# Side-chain edits to a minibinder against a Xenorhabdus bovienii AMP-binding protein

The surface covered by the starting binder comprised the largely hydrophobic face of a helix, a neighbouring strand and nearby loops, bordered by positively charged side chains. It belonged to an AMP-binding protein from Xenorhabdus bovienii, of which the sequence studied may be a single domain.

Target sequence: SVLRENYQQQHHKPMPVNTLIALYLDRSLEMVISILAVLKAGGAYVPISPEYPPERVDFILQDSQTPCILTQQRYLAALAEYTRSLSDRPILIAAD

Starting minibinder, 63 residues: MESEEEERERLKRRAGDWYREYLEELYAEMDLSEEEKERKKREEFREFMRALDEQLDREEREQ

Structure prediction before any mutation:
């Protein structure tokens, strides 16, 4: 899948089973598709609402240590800011 | 066939459980009465599960 292939290209190894993927998406069909993609790839996911306050988003990203955030193009700039201070920055993938 | 049907049900159960937990977290921060929160969560969950079924049907046809 796109998710597994992107992980492989970026990390030079296959995606581990139960890799935790953050989903930063509107509540829409895109979220349904993204959840299915993660589950089919053998991963787990943590949803992050774009409506969460910034401190909550920061906490979730820091606590989850996710290597990858599946999102939408409209959110890429905001997520780049959220992840700038992380020691291991996650890969940002726009699903749209 | 049987393996595909079992996989489908497992996917639906897992996705549903995760979405339900997501809704609990999301609505915990909202300034709404508990009755309104429960009604909205129930409605959104139902809509999510219907969309999930439709998406799974679509993917099966496109294989």
């Amino acid at each position: 899948s796109v998710l597994r292939e992107n992980y492989q290209q970026q990390h030079h190894k296959p995606m581990p089973v139960n890799t935790l993927i953050a989903l930063y998406l509107d509540r829409s069909l895109e979220m349904v598709i993204s959840i299915l993609a993660v589950l089919k790839a053998g991963g787990a996911y943590v949803p992050i609402s774009p409506e969460y306050p910034p401190e909550r988003v920061d906490f979730i990203l820091q606590d989850s240590q996710t290597p990858c955030i599946l999102t939408q193009q409209r959110y890429l700039a905001a997520l780049a800011e959220y992840t700038r201070s992380l020691s291991d920055r996650p890969i940002l993938i726009a699903a749209d | 066939m049987e393996s595909e049907e079992e996989e489908r049900e497992r996917l639906k159960r897992r996705a549903g459980d995760w979405y339900r937990e997501y809704l609990e977290e999301l609505y915990a921060e909202m300034d709404l009465s508990e009755e309104e929160k429960e009604r909205k969560k129930r409605e959104e969950f139902r809509e999510f599960m219907r969309a999930l079924d439709e998406q799974l049907d679509r993917e099966e046809r496109e294989q």

All structures and binding outcomes were computed, and none was measured experimentally.

On the binder's first helix, Leu11, Arg14, Trp18, Tyr19, Tyr22 and Leu26 met the target. On its second, Phe48, Leu52, Gln55 and Leu56 lay against the target helix, flanked by salt bridges from Glu44 to target Arg27 and from Glu59 to target Lys40. Each trial edited the best design so far, termed the template.

1. It seemed that R14Y left predicted affinity for the target far lower. Binder Arg14 had rested against target Leu39, whereas the tyrosine variant could not be placed reliably. A rigid ring may have fitted poorly where a flexible, charged chain had lain, and the template was kept.

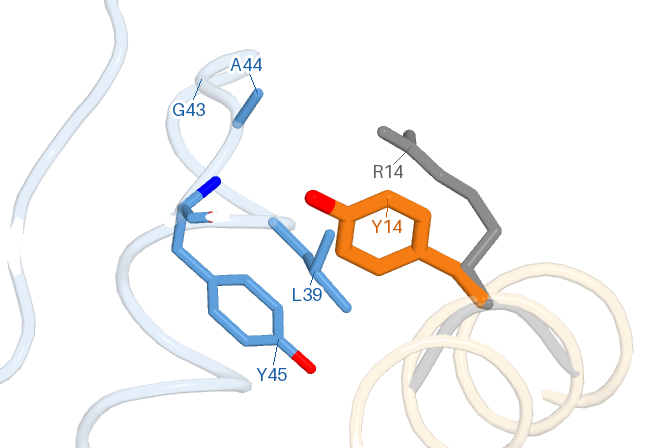
R14Y overlaid on the template's pose near target Leu39, Gly43 and Tyr45, with the old side chain gray, the new one orange and target residues blue. Each close-up shows one of several predicted models, with close polar atoms joined by dashes; the text counts only contacts that most of the models share.

2. For the E59K variant, binding was expected to be far weaker than the template's. Binder Glu59 had paired with target Lys40, and the variant had no dependable binding mode. The charge reversal, which probably turned attraction into repulsion, was discarded.

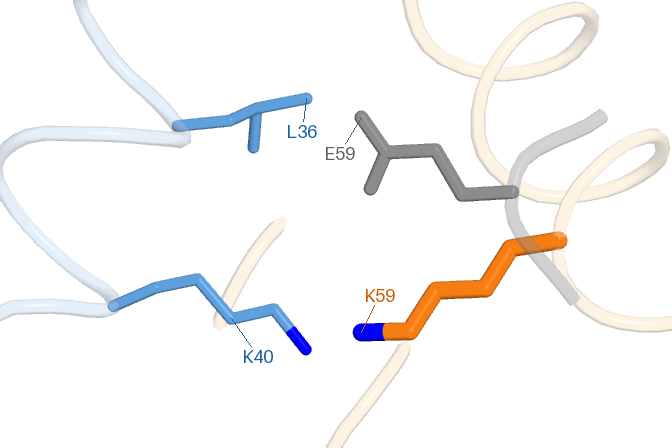
E59K beside target Leu36 and Lys40.

3. The binder with F48Y/L52V was predicted to bind far less avidly than the template. Binder Phe48 had covered target Val32 and Ile35, and binder Leu52 had covered Val32 and Leu36; the variant's placement was uncertain. A hydroxyl on this nonpolar face or a shortened aliphatic chain could have been responsible, and both edits were dropped without being separated.

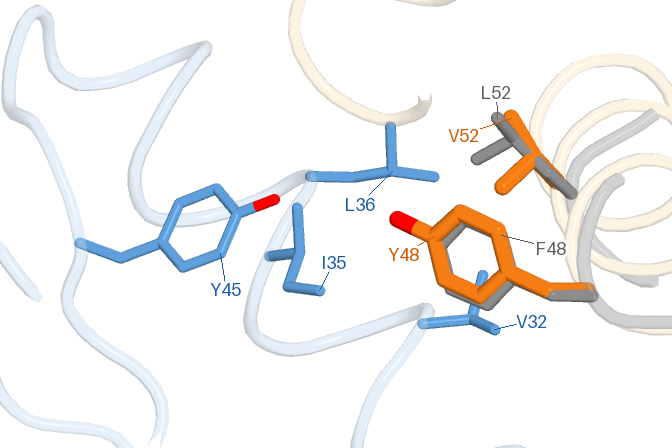
F48Y/L52V with target Val32, Ile35, Leu36 and Tyr45.

4. The Y22R variant, as modelled, engaged the target far less strongly than the template did. Tyr22, on the binder's first helix, had nestled among target Arg27, Met31, Pro47 and Ser49. Arginine gave no credible complex, perhaps because it removed a well-fitted ring and brought like charge near Arg27, so tyrosine stayed.

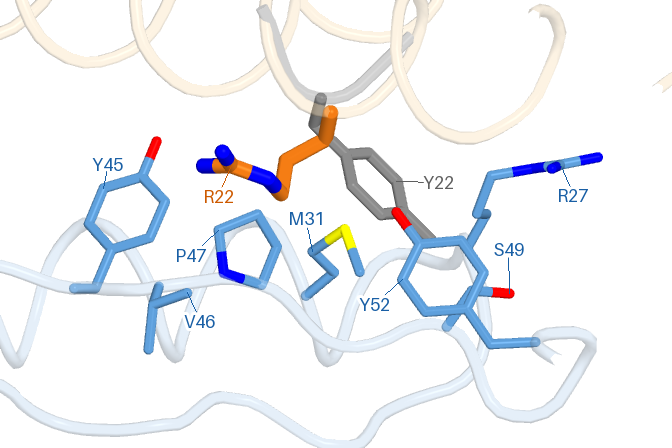
Y22R overlaid on the template's pose among target Arg27, Met31, Pro47 and Ser49.

5. E29F appeared to leave predicted affinity far higher. Glu29, late in the binder's first helix, had only grazed target Arg56, whereas phenylalanine packed against it, plausibly because a flat ring lies well along an arginine. Although binder Tyr19 lost its packing with target Met31, the variant became the template.

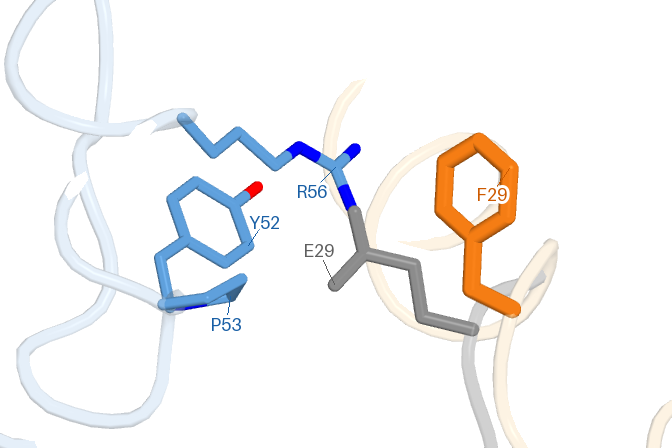
E29F with target Tyr52, Pro53 and Arg56.

6. For Y19R, the expectation was much weaker binding than the template's. Binder Tyr19 had only brushed target Arg27, Met31 and Ile35, yet the arginine variant found no reliable position and was set aside. Such light contacts hardly explained the loss, although a charge may have been unwelcome among these neighbours.

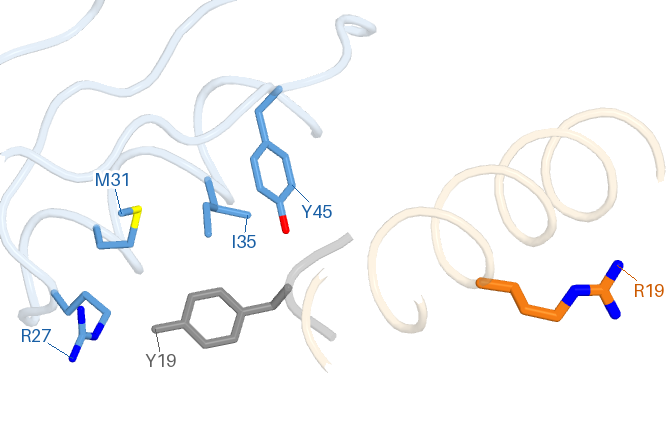
Y19R overlaid on the template's pose near target Arg27, Met31, Ile35 and Tyr45.

7. With M30F, the binder was predicted to bind more avidly than the template. Met30, in a binder loop, had made no consistent contact, and phenylalanine just reached target Glu51. That marginal contact did not account for the gain, but the edit was carried forward.

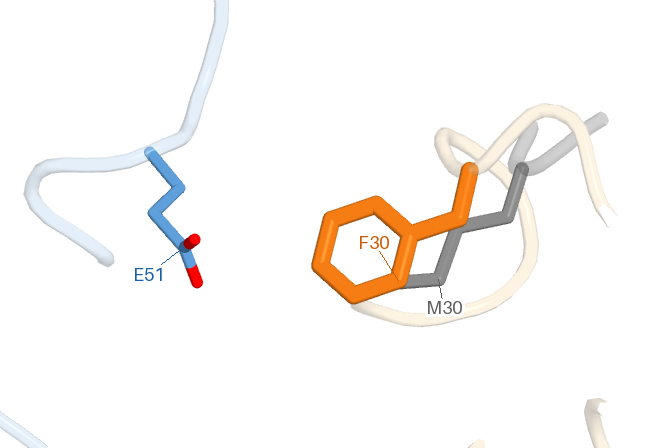
M30F beside target Glu51.

8. In the calculation, the R14K variant engaged the target about as strongly as the template did. Lysine lay against target Leu39 as arginine had. Together with R14Y, this suggested that the position suited a long, flexible, positive side chain. The template retained Arg14.

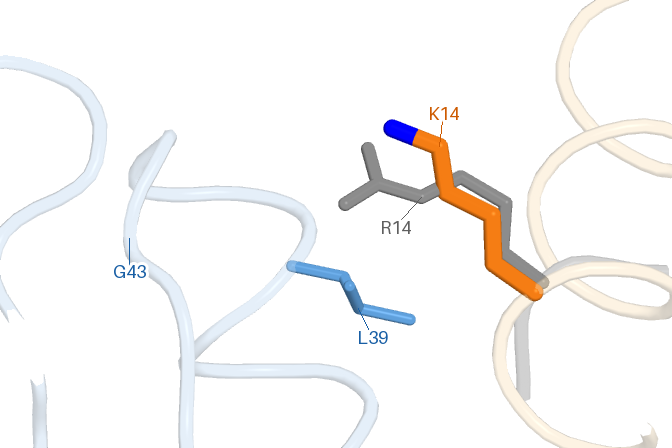
R14K with target Leu39 and Gly43.

9. It seemed that E59L left computed affinity far lower. Leucine could not preserve the salt bridge to target Lys40, and no trustworthy complex emerged. Since a neutral residue also fared badly, the attraction itself probably mattered, beyond any repulsion introduced by E59K. Binder Glu59 was kept.

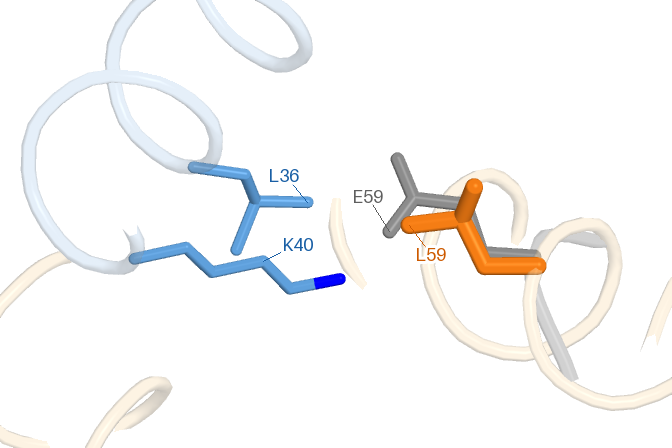
E59L overlaid on the template's pose beside target Leu36 and Lys40.

10. For the Y27L variant, binding was expected to be far weaker than the template's. Tyr27, on the binder's first helix, had merely skimmed target Arg27, yet the leucine variant had no well-defined placement. The contacts did not explain so large an effect, and the edit was dropped.

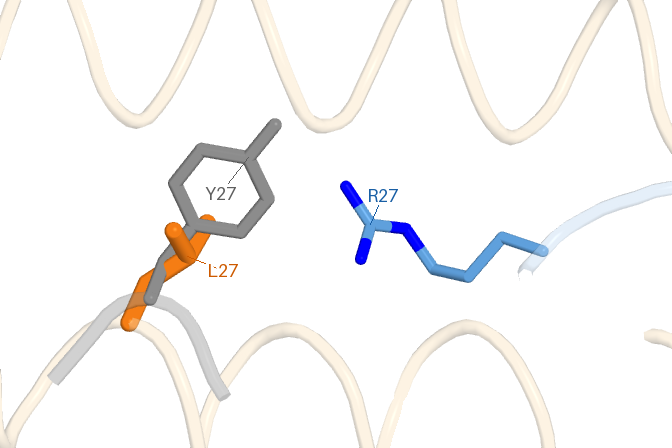
Y27L overlaid on the template's pose near target Arg27.

11. The binder with F29E was predicted to bind far less avidly than the template. By then, binder Phe29 lay against target Tyr52, Pro53 and Arg56. The restored glutamate formed a salt bridge with Arg56 and the binder shifted, but the ion pair apparently could not replace the ring's broader packing. Phenylalanine remained.

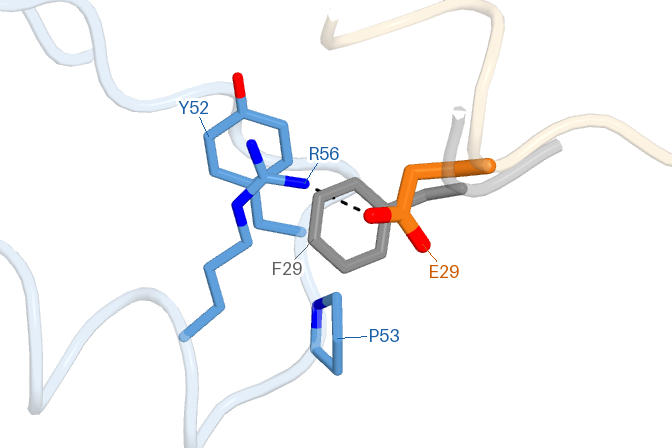
F29E with target Tyr52, Pro53 and Arg56.

12. As modelled, the Y22W variant engaged the target much less strongly than the template did. Binder Tyr22 had fitted against target Arg27, Met31, Pro47 and Ser49, while tryptophan left the binding mode unresolved and was rejected. Taken with Y22R, this implied that tyrosine's size or hydroxyl mattered, and that aromatic character alone was insufficient.

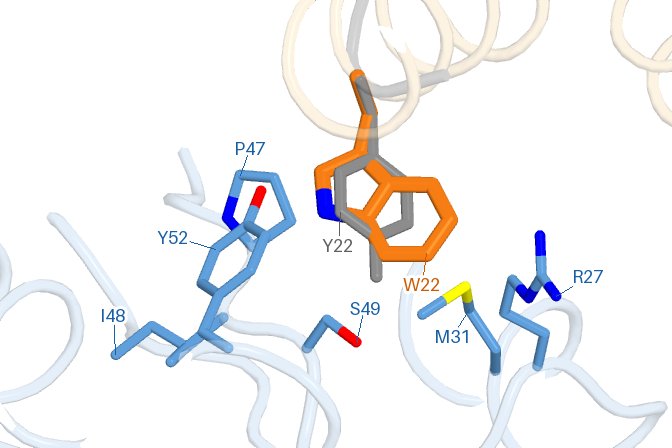
Y22W among target Arg27, Met31, Pro47, Ser49 and Tyr52.

13. L23K/E59M appeared to leave predicted affinity far lower. Binder Leu23 had lightly touched target Arg27, binder Glu59 had paired with target Lys40, and the variant could not be positioned with confidence. Losing that salt bridge was consistent with the earlier results at position 59, although a lysine near Arg27 may have contributed. Neither edit was retained.

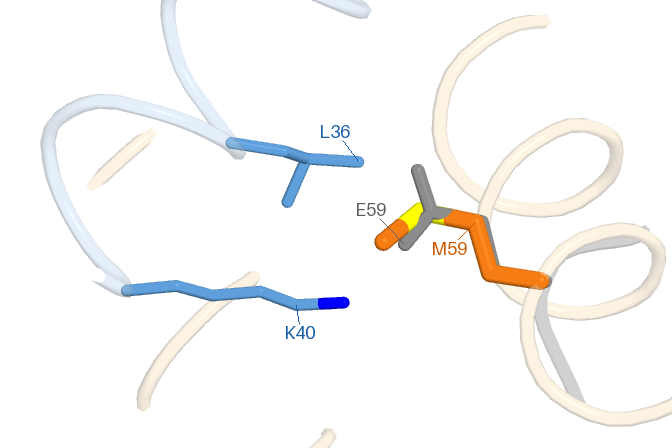
E59M overlaid on the template's pose beside target Leu36 and Lys40.

14. For A51L, binding was expected to be stronger than the template's. Ala51, on the binder's second helix, had just reached target Val32; leucine extended this light contact to target Ser28 and Leu29. Binder Glu44 also gained packing against target Arg27. The larger side chain may have covered the edge of the hydrophobic face more fully, and the variant became the template.

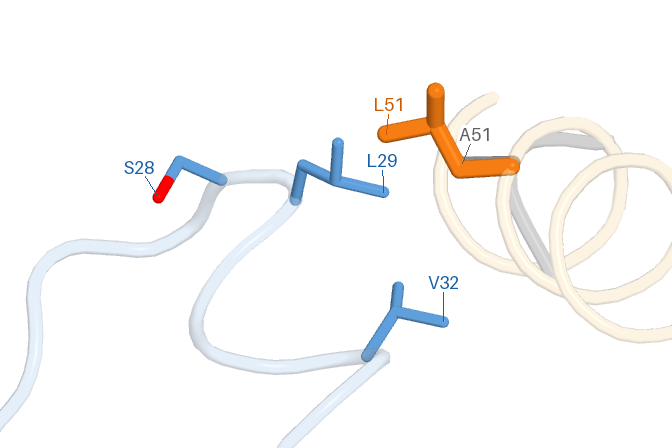
A51L with target Ser28, Leu29 and Val32.

15. The binder with W18G/Q55V was predicted to bind more avidly than the template. Binder Trp18 had covered target Met31, Ile35, Tyr45 and Pro47, whereas glycine scarcely met Tyr45. Binder Gln55 had lain against target Val32, Ile33 and Leu36, of which valine kept only Leu36, and binder Glu44 lost its packing with target Arg27. In exchange, binder Leu11 reached target Lys40, binder Arg14 hydrogen-bonded to the backbone of target Gly43, and binder Ala15 made a backbone hydrogen bond to target Tyr45. Removing the bulky indole may have let the first helix settle closer, but neither edit was tested alone. Both were carried forward.

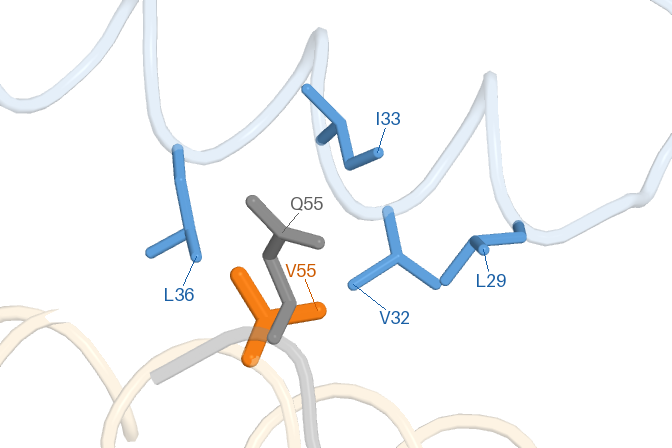
Q55V with target Leu29, Val32, Ile33 and Leu36.

16. The E25D variant was computed to engage the target about as strongly as the template did. Like Glu25 on the binder's first helix, aspartate packed against and hydrogen-bonded to target Tyr52 while forming a salt bridge with target Arg56. Binder Tyr22 and Leu26 gained contacts with target Met31 and Ser49, respectively, without evident benefit. Either acid seemed adequate, and glutamate stayed.

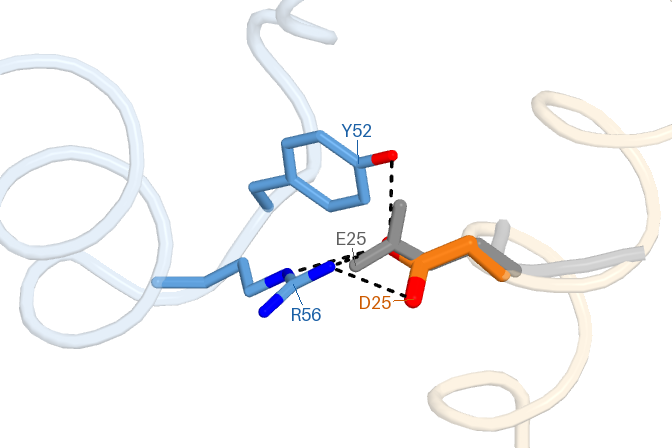
E25D with target Tyr52 and Arg56.

17. It seemed that V55I left predicted affinity roughly where it was. Binder Val55 had rested on target Leu36, whereas isoleucine met target Leu29, Val32 and Ile33, and binder Tyr22 gained contact with target Met31. One hydrophobic arrangement had apparently been traded for a comparable one, and the template was unchanged.

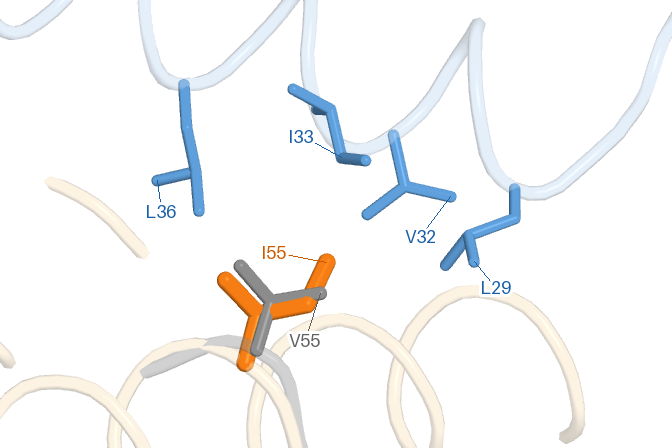
V55I with target Leu29, Val32, Ile33 and Leu36.

The best design overall carried W18G/E29F/M30F/A51L/Q55V. Its interface was modelled with confidence, and it was predicted to bind far better than the starting design.

Final sequence: MESEEEERERLKRRAGDGYREYLEELYAFFDLSEEEKERKKREEFREFMRLLDEVLDREEREQ

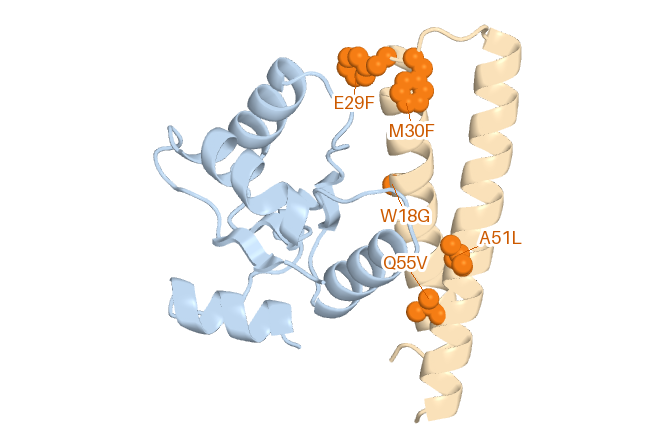
The final complex, with the target pale blue, the binder pale orange and side chains that differ from the start shown as orange spheres.

On the binder's second helix, the predictions favored nonpolar side chains over target Val32, Ile35 and Leu36: Phe48, leucines at 51, 52 and 56, and valine or isoleucine at 55. Binder Glu44 and Glu59 flanked these, pairing with target Arg27 and Lys40, although positions 44 and 56 were never varied. On the first helix, the predictions favored arginine or lysine at 14, tyrosines at 19, 22 and 27, and an acid at 25 with phenylalanine at 29 to meet target Tyr52 and Arg56. Phenylalanine at loop position 30 also helped, as did glycine at 18 when combined with valine at 55. The changes to avoid were removing the acid at 59, replacing those tyrosines with the residues tried, placing tyrosine at 14 or glutamate at 29, and combining a more polar residue at 48 with a smaller one at 52.